Client: The target is a bacterial DUF2442 domain-containing protein: MFYKIKNVNLLSEYNLLIEFQNNVKKIYDVKPLIEKYSSFKDLINIKGLFKQVKIDKGGYGISWNDNIDLSCNTLWNEGRLI

The starting minibinder is: NIYFSKNFSEEERIFLKDIIDLLEIAIEDKRPGKPGQTFLDLLKFLKKNGLIELNEEYKDPSEVKEELIKKLGLSEEDIEKIKKLQ

Predicted complex (target, then binder):
Amino acid sequence: MFYKIKNVNLLSEYNLLIEFQNNVKKIYDVKPLIEKYSSFKDLINIKGLFKQVKIDKGGYGISWNDNIDLSCNTLWNEGRLI
Amino acid sequence: NIYFSKNFSEEERIFLKDIIDLLEIAIEDKRPGKPGQTFLDLLKFLKKNGLIELNEEYKDPSEVKEELIKKLGLSEEDIEKIKKLQ
């Protein structure tokens, strides 16, 4: 099943507020990925890049650029319920 | 799946529609660079469930779609019905 995304809002300290199309809301912390993956380090190293997040066509993920993205089901499975 | 039936449950039809939508999005995606994580995750899922063969981390989305349709025994009429699901 695909838990498609409706909205993404920025929170402090590289957290995201994700609202899914089923109206569930979760907080996702991007910092562990920034620490683990070199591509995600650009979110800290490139000024303004973190704010450029957008929802992929159909709500199947979110992207910052061609090299940095997350699937909707990753956000669902690893996000924390509010 | 040797006995995969065209009489999908409502949940199976919705899931199949999402898979087809994702594959069509990936086919139309002309961005230079690496494939996105959403498509790579779909490939891993399809391989794990025996719906495609995957020897590397990537396969062309058009080839994946054709292989999936053949493996499931779907006609073009079946695909059009699936794409029109709400």

Consultant: Every structure and every change in binding discussed here is a prediction, not a measurement.

Client: Does P32K weaken or strengthen the binder's grip on the target?

Consultant: Neither; the predicted grip is essentially unchanged. The binder's Pro32 sits in a loop and only grazes target Asp66, and lysine there finds no lasting partner. Binder Asp21 also loses its packing against target Tyr60. The starting sequence remains the parent, the best design so far.

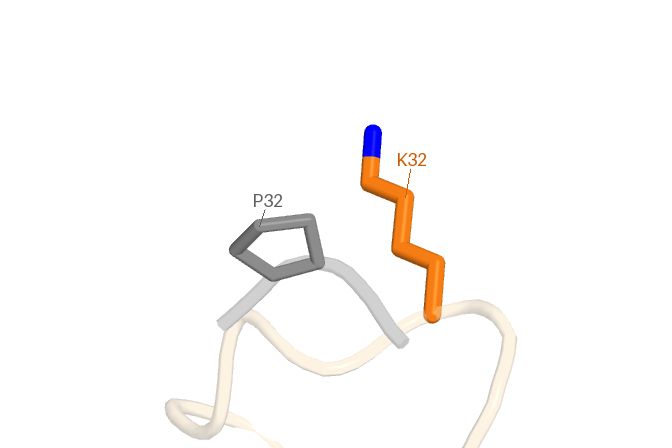
P32K, with the old binder laid onto the new pose, the old side chain gray and the new one orange; target residues, blue in close-ups, are too distant to appear here. Here and below, any dashes link polar atoms that lie close in one sampled model; the discussion ignores those that don't recur across predictions.

Client: Tell me whether E28Y+T38A binds better or worse than the parent.

Consultant: Far worse, by prediction, with no reliable bound arrangement. In the parent, Thr38 in helix 2 hydrogen-bonds to the backbone of target Tyr60 and rests against that residue and Ser71, while Glu28 in helix 1 just brushes target Lys57. Alanine lacks the hydroxyl for that bond, a plausible cause, though the two mutations aren't separated.

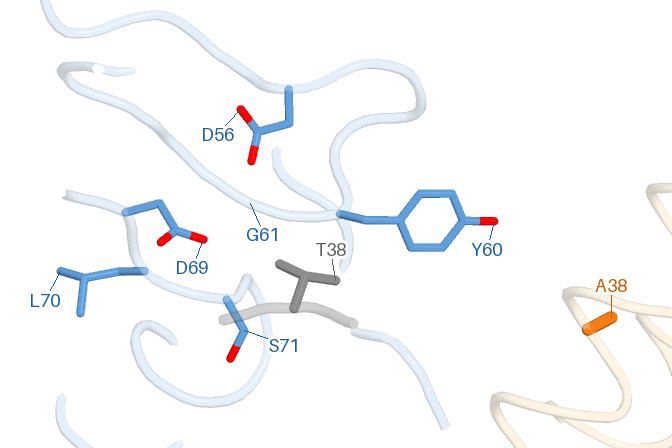
T38A laid onto the parent's pose, near target Tyr60, Gly61 and Ser71.

Client: True or false: I25D+D41T and the parent bind about equally.

Consultant: False; predicted binding is much poorer, and the binder's placement is uncertain. The parent's Ile25, in helix 1, lies against target Lys57 and Tyr60, and its Asp41, in helix 2, hydrogen-bonds to target Ser71. Aspartate removes a nonpolar surface, and threonine may not reproduce the hydrogen bond. Either could be responsible.

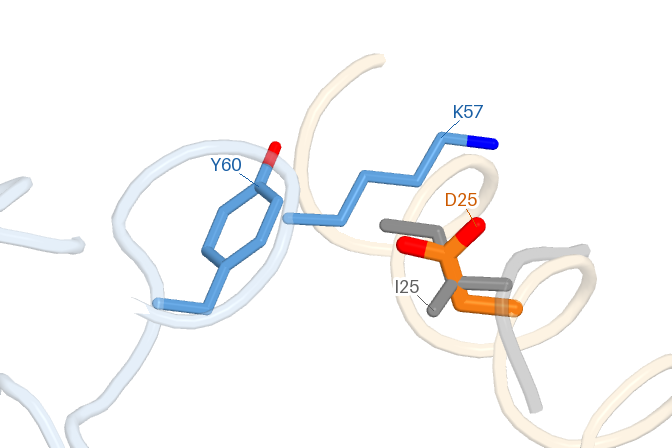
I25D beside target Lys57 and Tyr60.

Client: Explain what D18F does to binding.

Consultant: It severely impairs predicted binding. The binder's Asp18, in helix 1, forms a salt bridge with target Lys4, hydrogen-bonds to target Tyr60 and packs against both that ring and target Phe2. Phenylalanine might seem suited to aromatic neighbours, but it can make neither polar interaction, and no convincing complex emerges.

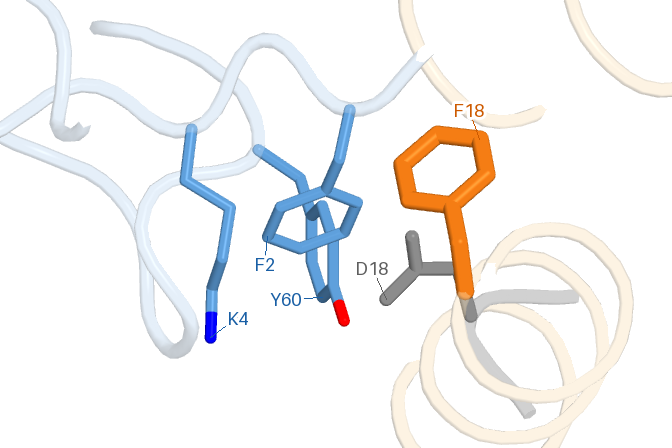
D18F with target Phe2, Lys4 and Tyr60.

Client: Does R31Y+D41K loosen or tighten the grip?

Consultant: It is expected to loosen it greatly, leaving no well-defined pose. The parent's loop residue Arg31 packs and forms a salt bridge with target Asp66, and tyrosine removes that charge. Lysine at binder position 41 puts a long, positive side chain where a short acid bonded to target Ser71. Both mutations remain suspects.

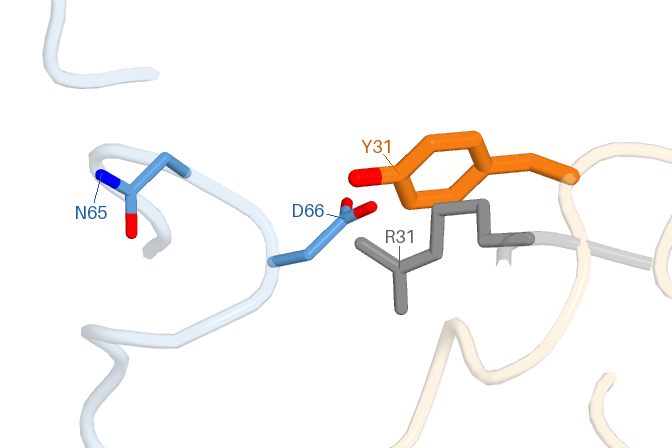
R31Y laid onto the parent's pose, beside target Asn65 and Asp66.

Client: Does D18I leave binding better or worse than the parent's?

Consultant: Much worse in the prediction, which cannot place the binder with confidence. Isoleucine is nearer aspartate's size than phenylalanine is, yet it too offers no charge to target Lys4 and no hydrogen bond to target Tyr60. That suggests lost polar chemistry matters more than added bulk.

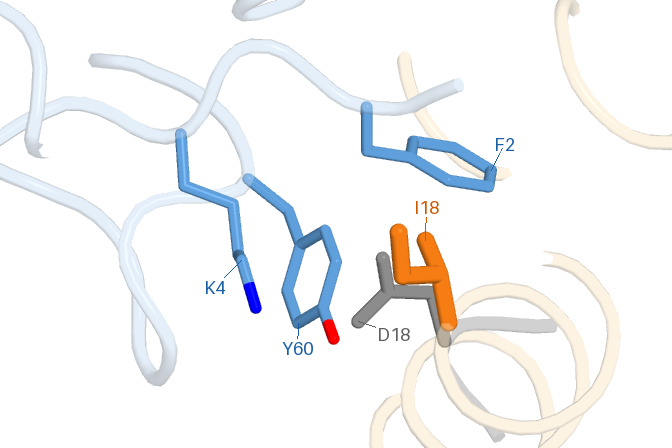
D18I laid onto the parent's pose, with target Phe2, Lys4 and Tyr60.

Client: Claim: K71L and the parent bind about equally. True or false?

Consultant: False; this design is predicted to bind better and becomes the parent. Binder position 71 is in helix 3, where neither lysine nor leucine keeps contact with the target. Elsewhere, binder Asp18 and Asp21 stop packing against target Tyr60, as does binder Arg31 against target Asp66. The contacts don't explain the gain.

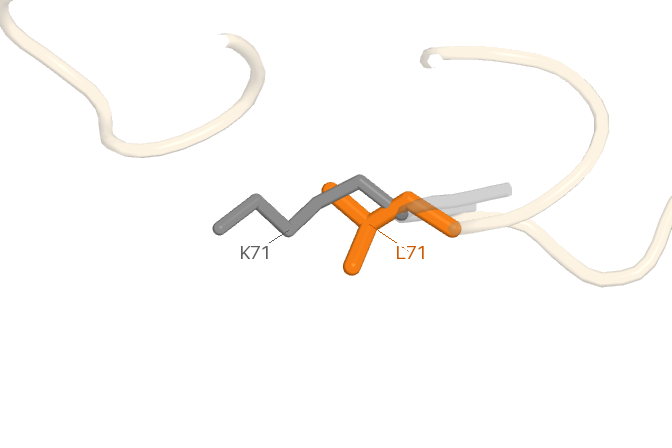
K71L, with no target residue near enough to be drawn.

Client: What does P32H+Q37S+T38K do to binding?

Consultant: It sharply reduces computed binding, and no dependable pose remains. In this parent, Pro32 has no steady partner, but Gln37 in helix 2 makes a backbone hydrogen bond to target Asp69 and leans on target Ser71. Binder Thr38 sits against target Phe2 and Tyr60, bonding to the latter's backbone. Lysine may fit poorly there, though the other mutations could contribute.

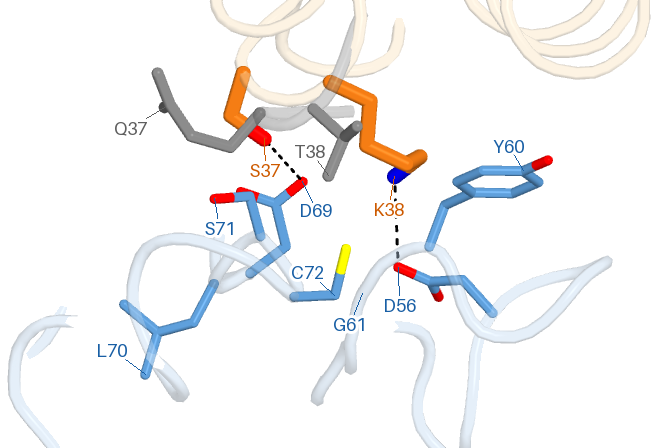
T38K+Q37S near target Tyr60, Asp69 and Ser71.

Client: Is the grip weaker or stronger with L22V+D29S+P32K?

Consultant: Stronger, as modelled, so all three mutations join K71L in the parent. In helix 1, the smaller Val22 keeps leucine's contacts with target Phe2 and Tyr60. In the binder's loop, position 29 still has no stable contact and Lys32 skims target Asp66. Binder Asp18 and Asp21 regain their packing against Tyr60, and Asp21 adds a hydrogen bond to it. Valine may let the helix settle around that ring, but no single mutation can take the credit.

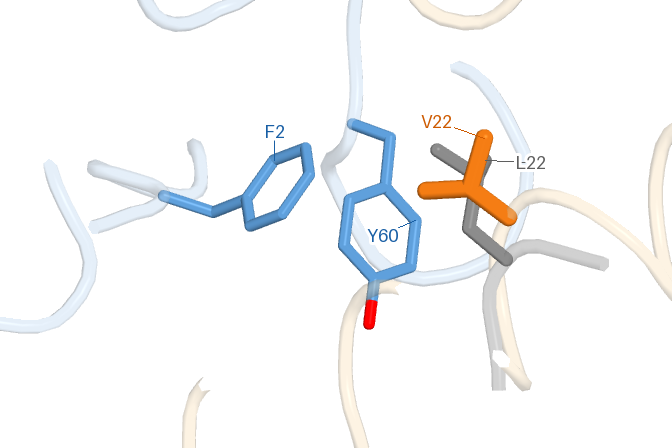
L22V with target Phe2 and Tyr60.

Client: Tell me whether T38F binds better or worse than this parent.

Consultant: Worse, according to the prediction. Binder Phe38 lies against target Asp56 and Tyr60, but gives up threonine's contact with target Phe2 and its hydrogen bond to the Tyr60 backbone. A salt bridge from binder Arg31 to target Asp69 also disappears. As a lone mutation, this is the clearest sign that a small hydroxyl-bearing side chain suits the spot.

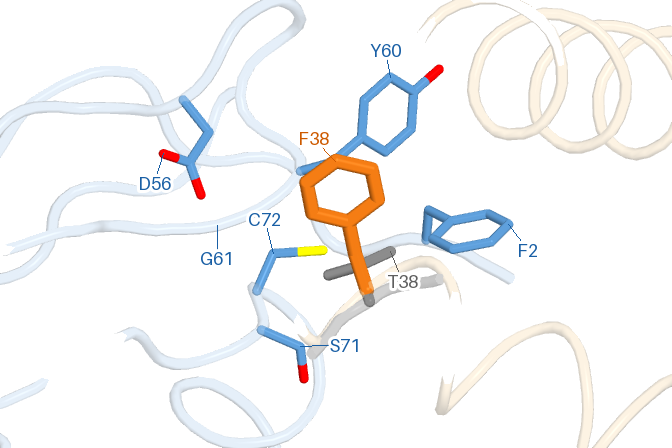
T38F among target Phe2, Asp56, Tyr60 and Ser71.

Client: Is it true that F15Y+D18M+L42P binds about as well as the parent?

Consultant: No; it is predicted to bind far worse, with no trustworthy pose. The parent's Phe15, in helix 1, covers target Met1 and Phe2, and tyrosine adds a hydroxyl to that nonpolar contact. Methionine at 18 cannot form the salt bridge with target Lys4. Binder Leu42 only grazes Phe2, but proline could disrupt helix 2. Any of these might contribute.

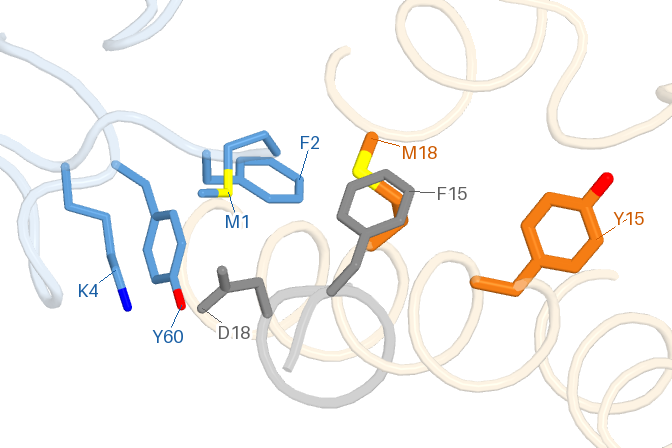
D18M+F15Y laid onto the parent's pose, with target Met1, Phe2, Lys4 and Tyr60.

Client: Explain the effect of Q37A+T38R+L42A.

Consultant: Modelled binding falls steeply, and the new contacts can't be read reliably. The alanines trim binder Gln37, which rests on target Ser71, and binder Leu42, at the edge of target Phe2. Arginine puts a long, charged chain where threonine bonded to the target's Tyr60 backbone. That fits a preference for threonine without isolating it.

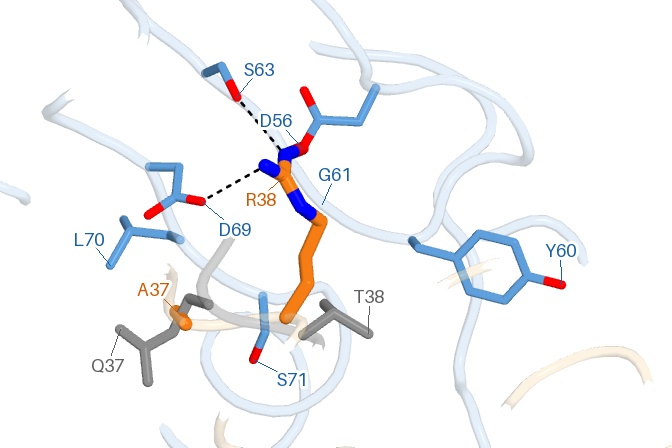
T38R+Q37A near target Asp56, Tyr60, Asp69 and Ser71.

Client: Does D18A+K34A+L42V weaken or strengthen the grip?

Consultant: It greatly weakens the predicted grip. Binder Ala18 still meets target Phe2 but loses Lys4 and Tyr60. The parent's loop residue Lys34 packs against target Asn67 and pairs with target Asp69, whereas alanine merely brushes Asp66 and Asn67. Binder Val42 now contacts Phe2 as Val22 leaves it. New contacts from binder Lys32 to Asp66 and binder Gln37 to Asp69 apparently cannot offset the lost salt bridges.

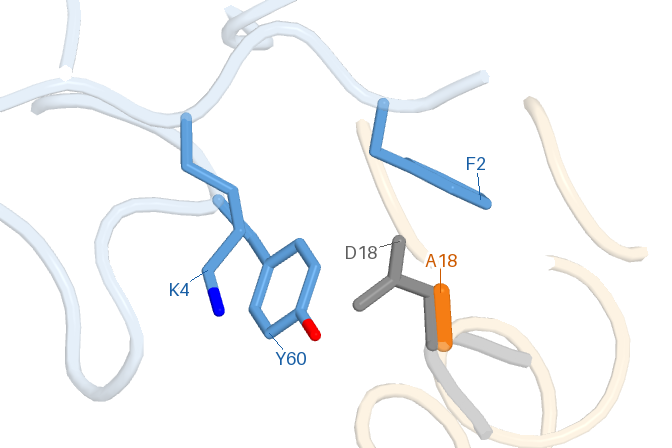
D18A with target Phe2, Lys4 and Tyr60.

Client: Is I27A+Q37S+T38R better or worse than the parent?

Consultant: Far worse in computed binding, with no settled placement on the target. The parent's Ile27, in helix 1, makes no lasting target contact. Its Gln37 and Thr38 together engage target Phe2, Tyr60, Asp69 and Ser71, so replacing that pair is the likelier cause, although alanine at 27 could affect the binder's own fold.

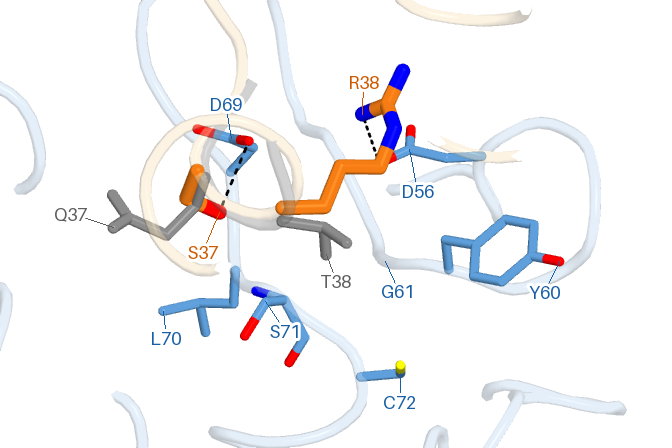
T38R+Q37S near target Tyr60, Asp69, Ser71 and Cys72.

Client: True or false: G33N+K34R+L42K binds about as well as the parent.

Consultant: False; it is expected to bind much worse, and its pose is unclear. Binder Gly33 lightly touches target Asn67 and may allow a loop shape that asparagine disfavors. Arginine keeps the charge that binder Lys34 offers target Asp69 but changes its geometry. Lysine at 42 replaces a nonpolar residue near target Phe2. These possibilities can't be told apart.

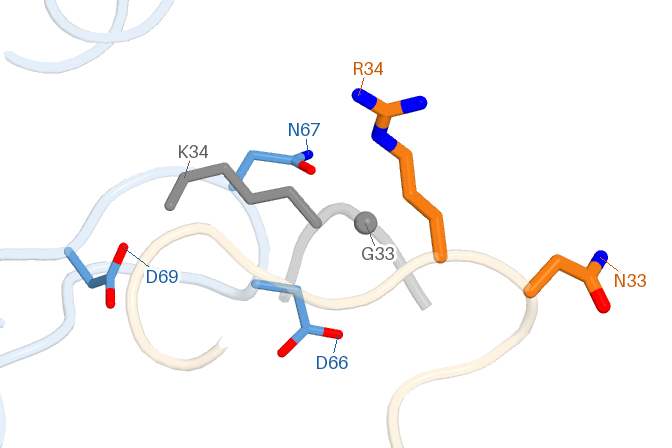
G33N+K34R laid onto the parent's pose, beside target Asp66, Asn67 and Asp69.

Client: What does D18Y do to binding?

Consultant: It badly impairs predicted binding. Binder Tyr18 packs against target Phe2 and Tyr60, but aspartate's salt bridge to Lys4 and hydrogen bond to Tyr60 are gone. Binder Val22 also loses Phe2, Ile25 loses Tyr60, and Glu28 loses a salt bridge to target Lys57. Binder Gln37 gains packing with target Asp69, and binder Asp41 a hydrogen bond to target Thr74. Even so, aromatic packing seems no substitute for the acid.

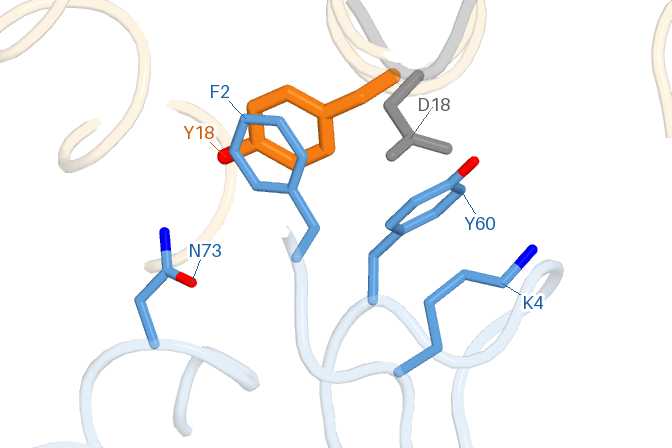
D18Y with target Phe2, Lys4, Tyr60 and Asn73.

Client: Does D18E+E28D weaken or strengthen the grip?

Consultant: It strengthens the predicted grip, and both mutations are kept. Binder Glu18 retains the salt bridge with target Lys4 and the packing against target Phe2, though it no longer contacts Tyr60. The shorter Asp28 gives up the salt bridge to target Lys57, while binder Lys32 gains a backbone hydrogen bond to target Asp66. These contacts don't fully explain the gain, and neither mutation is isolated. Still, they suggest that negative charge at position 18 matters more than its bond to Tyr60.

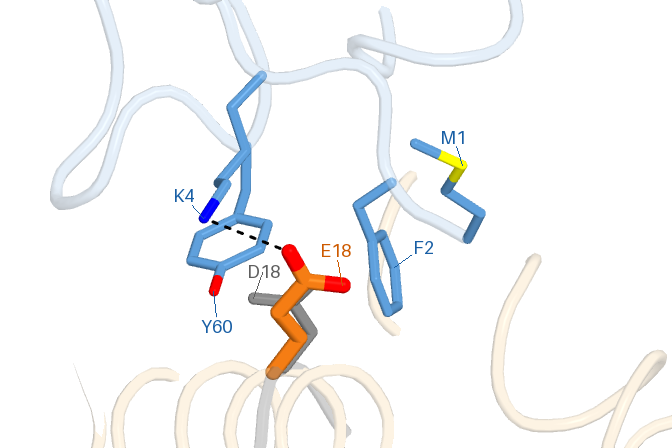
D18E with target Met1, Phe2, Lys4 and Tyr60.

Client: Which design is best overall?

Consultant: The one carrying D18E+L22V+E28D+D29S+P32K+K71L. It is predicted to bind far better than the start, with a confidently modelled interface. Its sequence is: NIYFSKNFSEEERIFLKEIIDVLEIAIDSKRKGKPGQTFLDLLKFLKKNGLIELNEEYKDPSEVKEELIKLLGLSEEDIEKIKKLQ

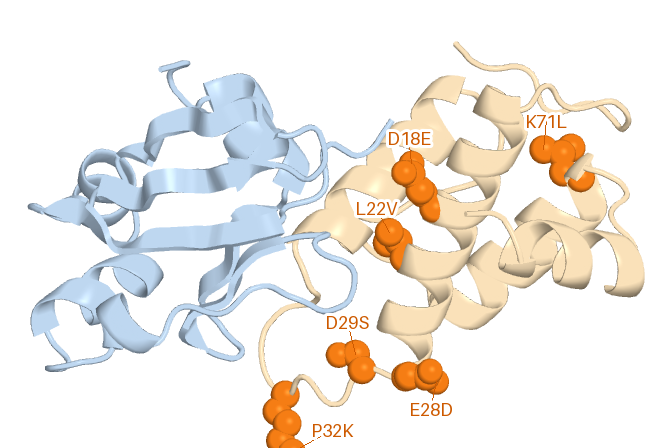
The whole final complex, with the target pale blue, the binder pale orange and side chains that differ from the start as orange spheres.

Client: What does this target want from a binder?

Consultant: The predictions favor a first helix with nonpolar side chains over the target's Met1, Phe2 and Tyr60, supplied here by Phe15, Val22 and Ile25. Beside them, they favor an acid at binder position 18 facing target Lys4, while binder Asp21 hydrogen-bonds to Tyr60.

In the favored design's loop, positive Arg31 and Lys34 pair with target Asp69, and Arg31 and Lys32 hydrogen-bond to target Asp66. In helix 2, small, polar Thr38 bonds to the target's Tyr60 backbone, Gln37 makes a backbone hydrogen bond to target Asp69, and Asp41 bonds to target Ser71. Much of the support for the loop and helix 2 comes from combined mutations, so it is less certain. Away from the interface, leucine is preferred to lysine at binder position 71.

The predictions argue most clearly against uncharged residues at binder position 18, even aromatic ones that can still pack. They also disfavor phenylalanine at 38, and every combination that puts alanine, lysine or arginine there.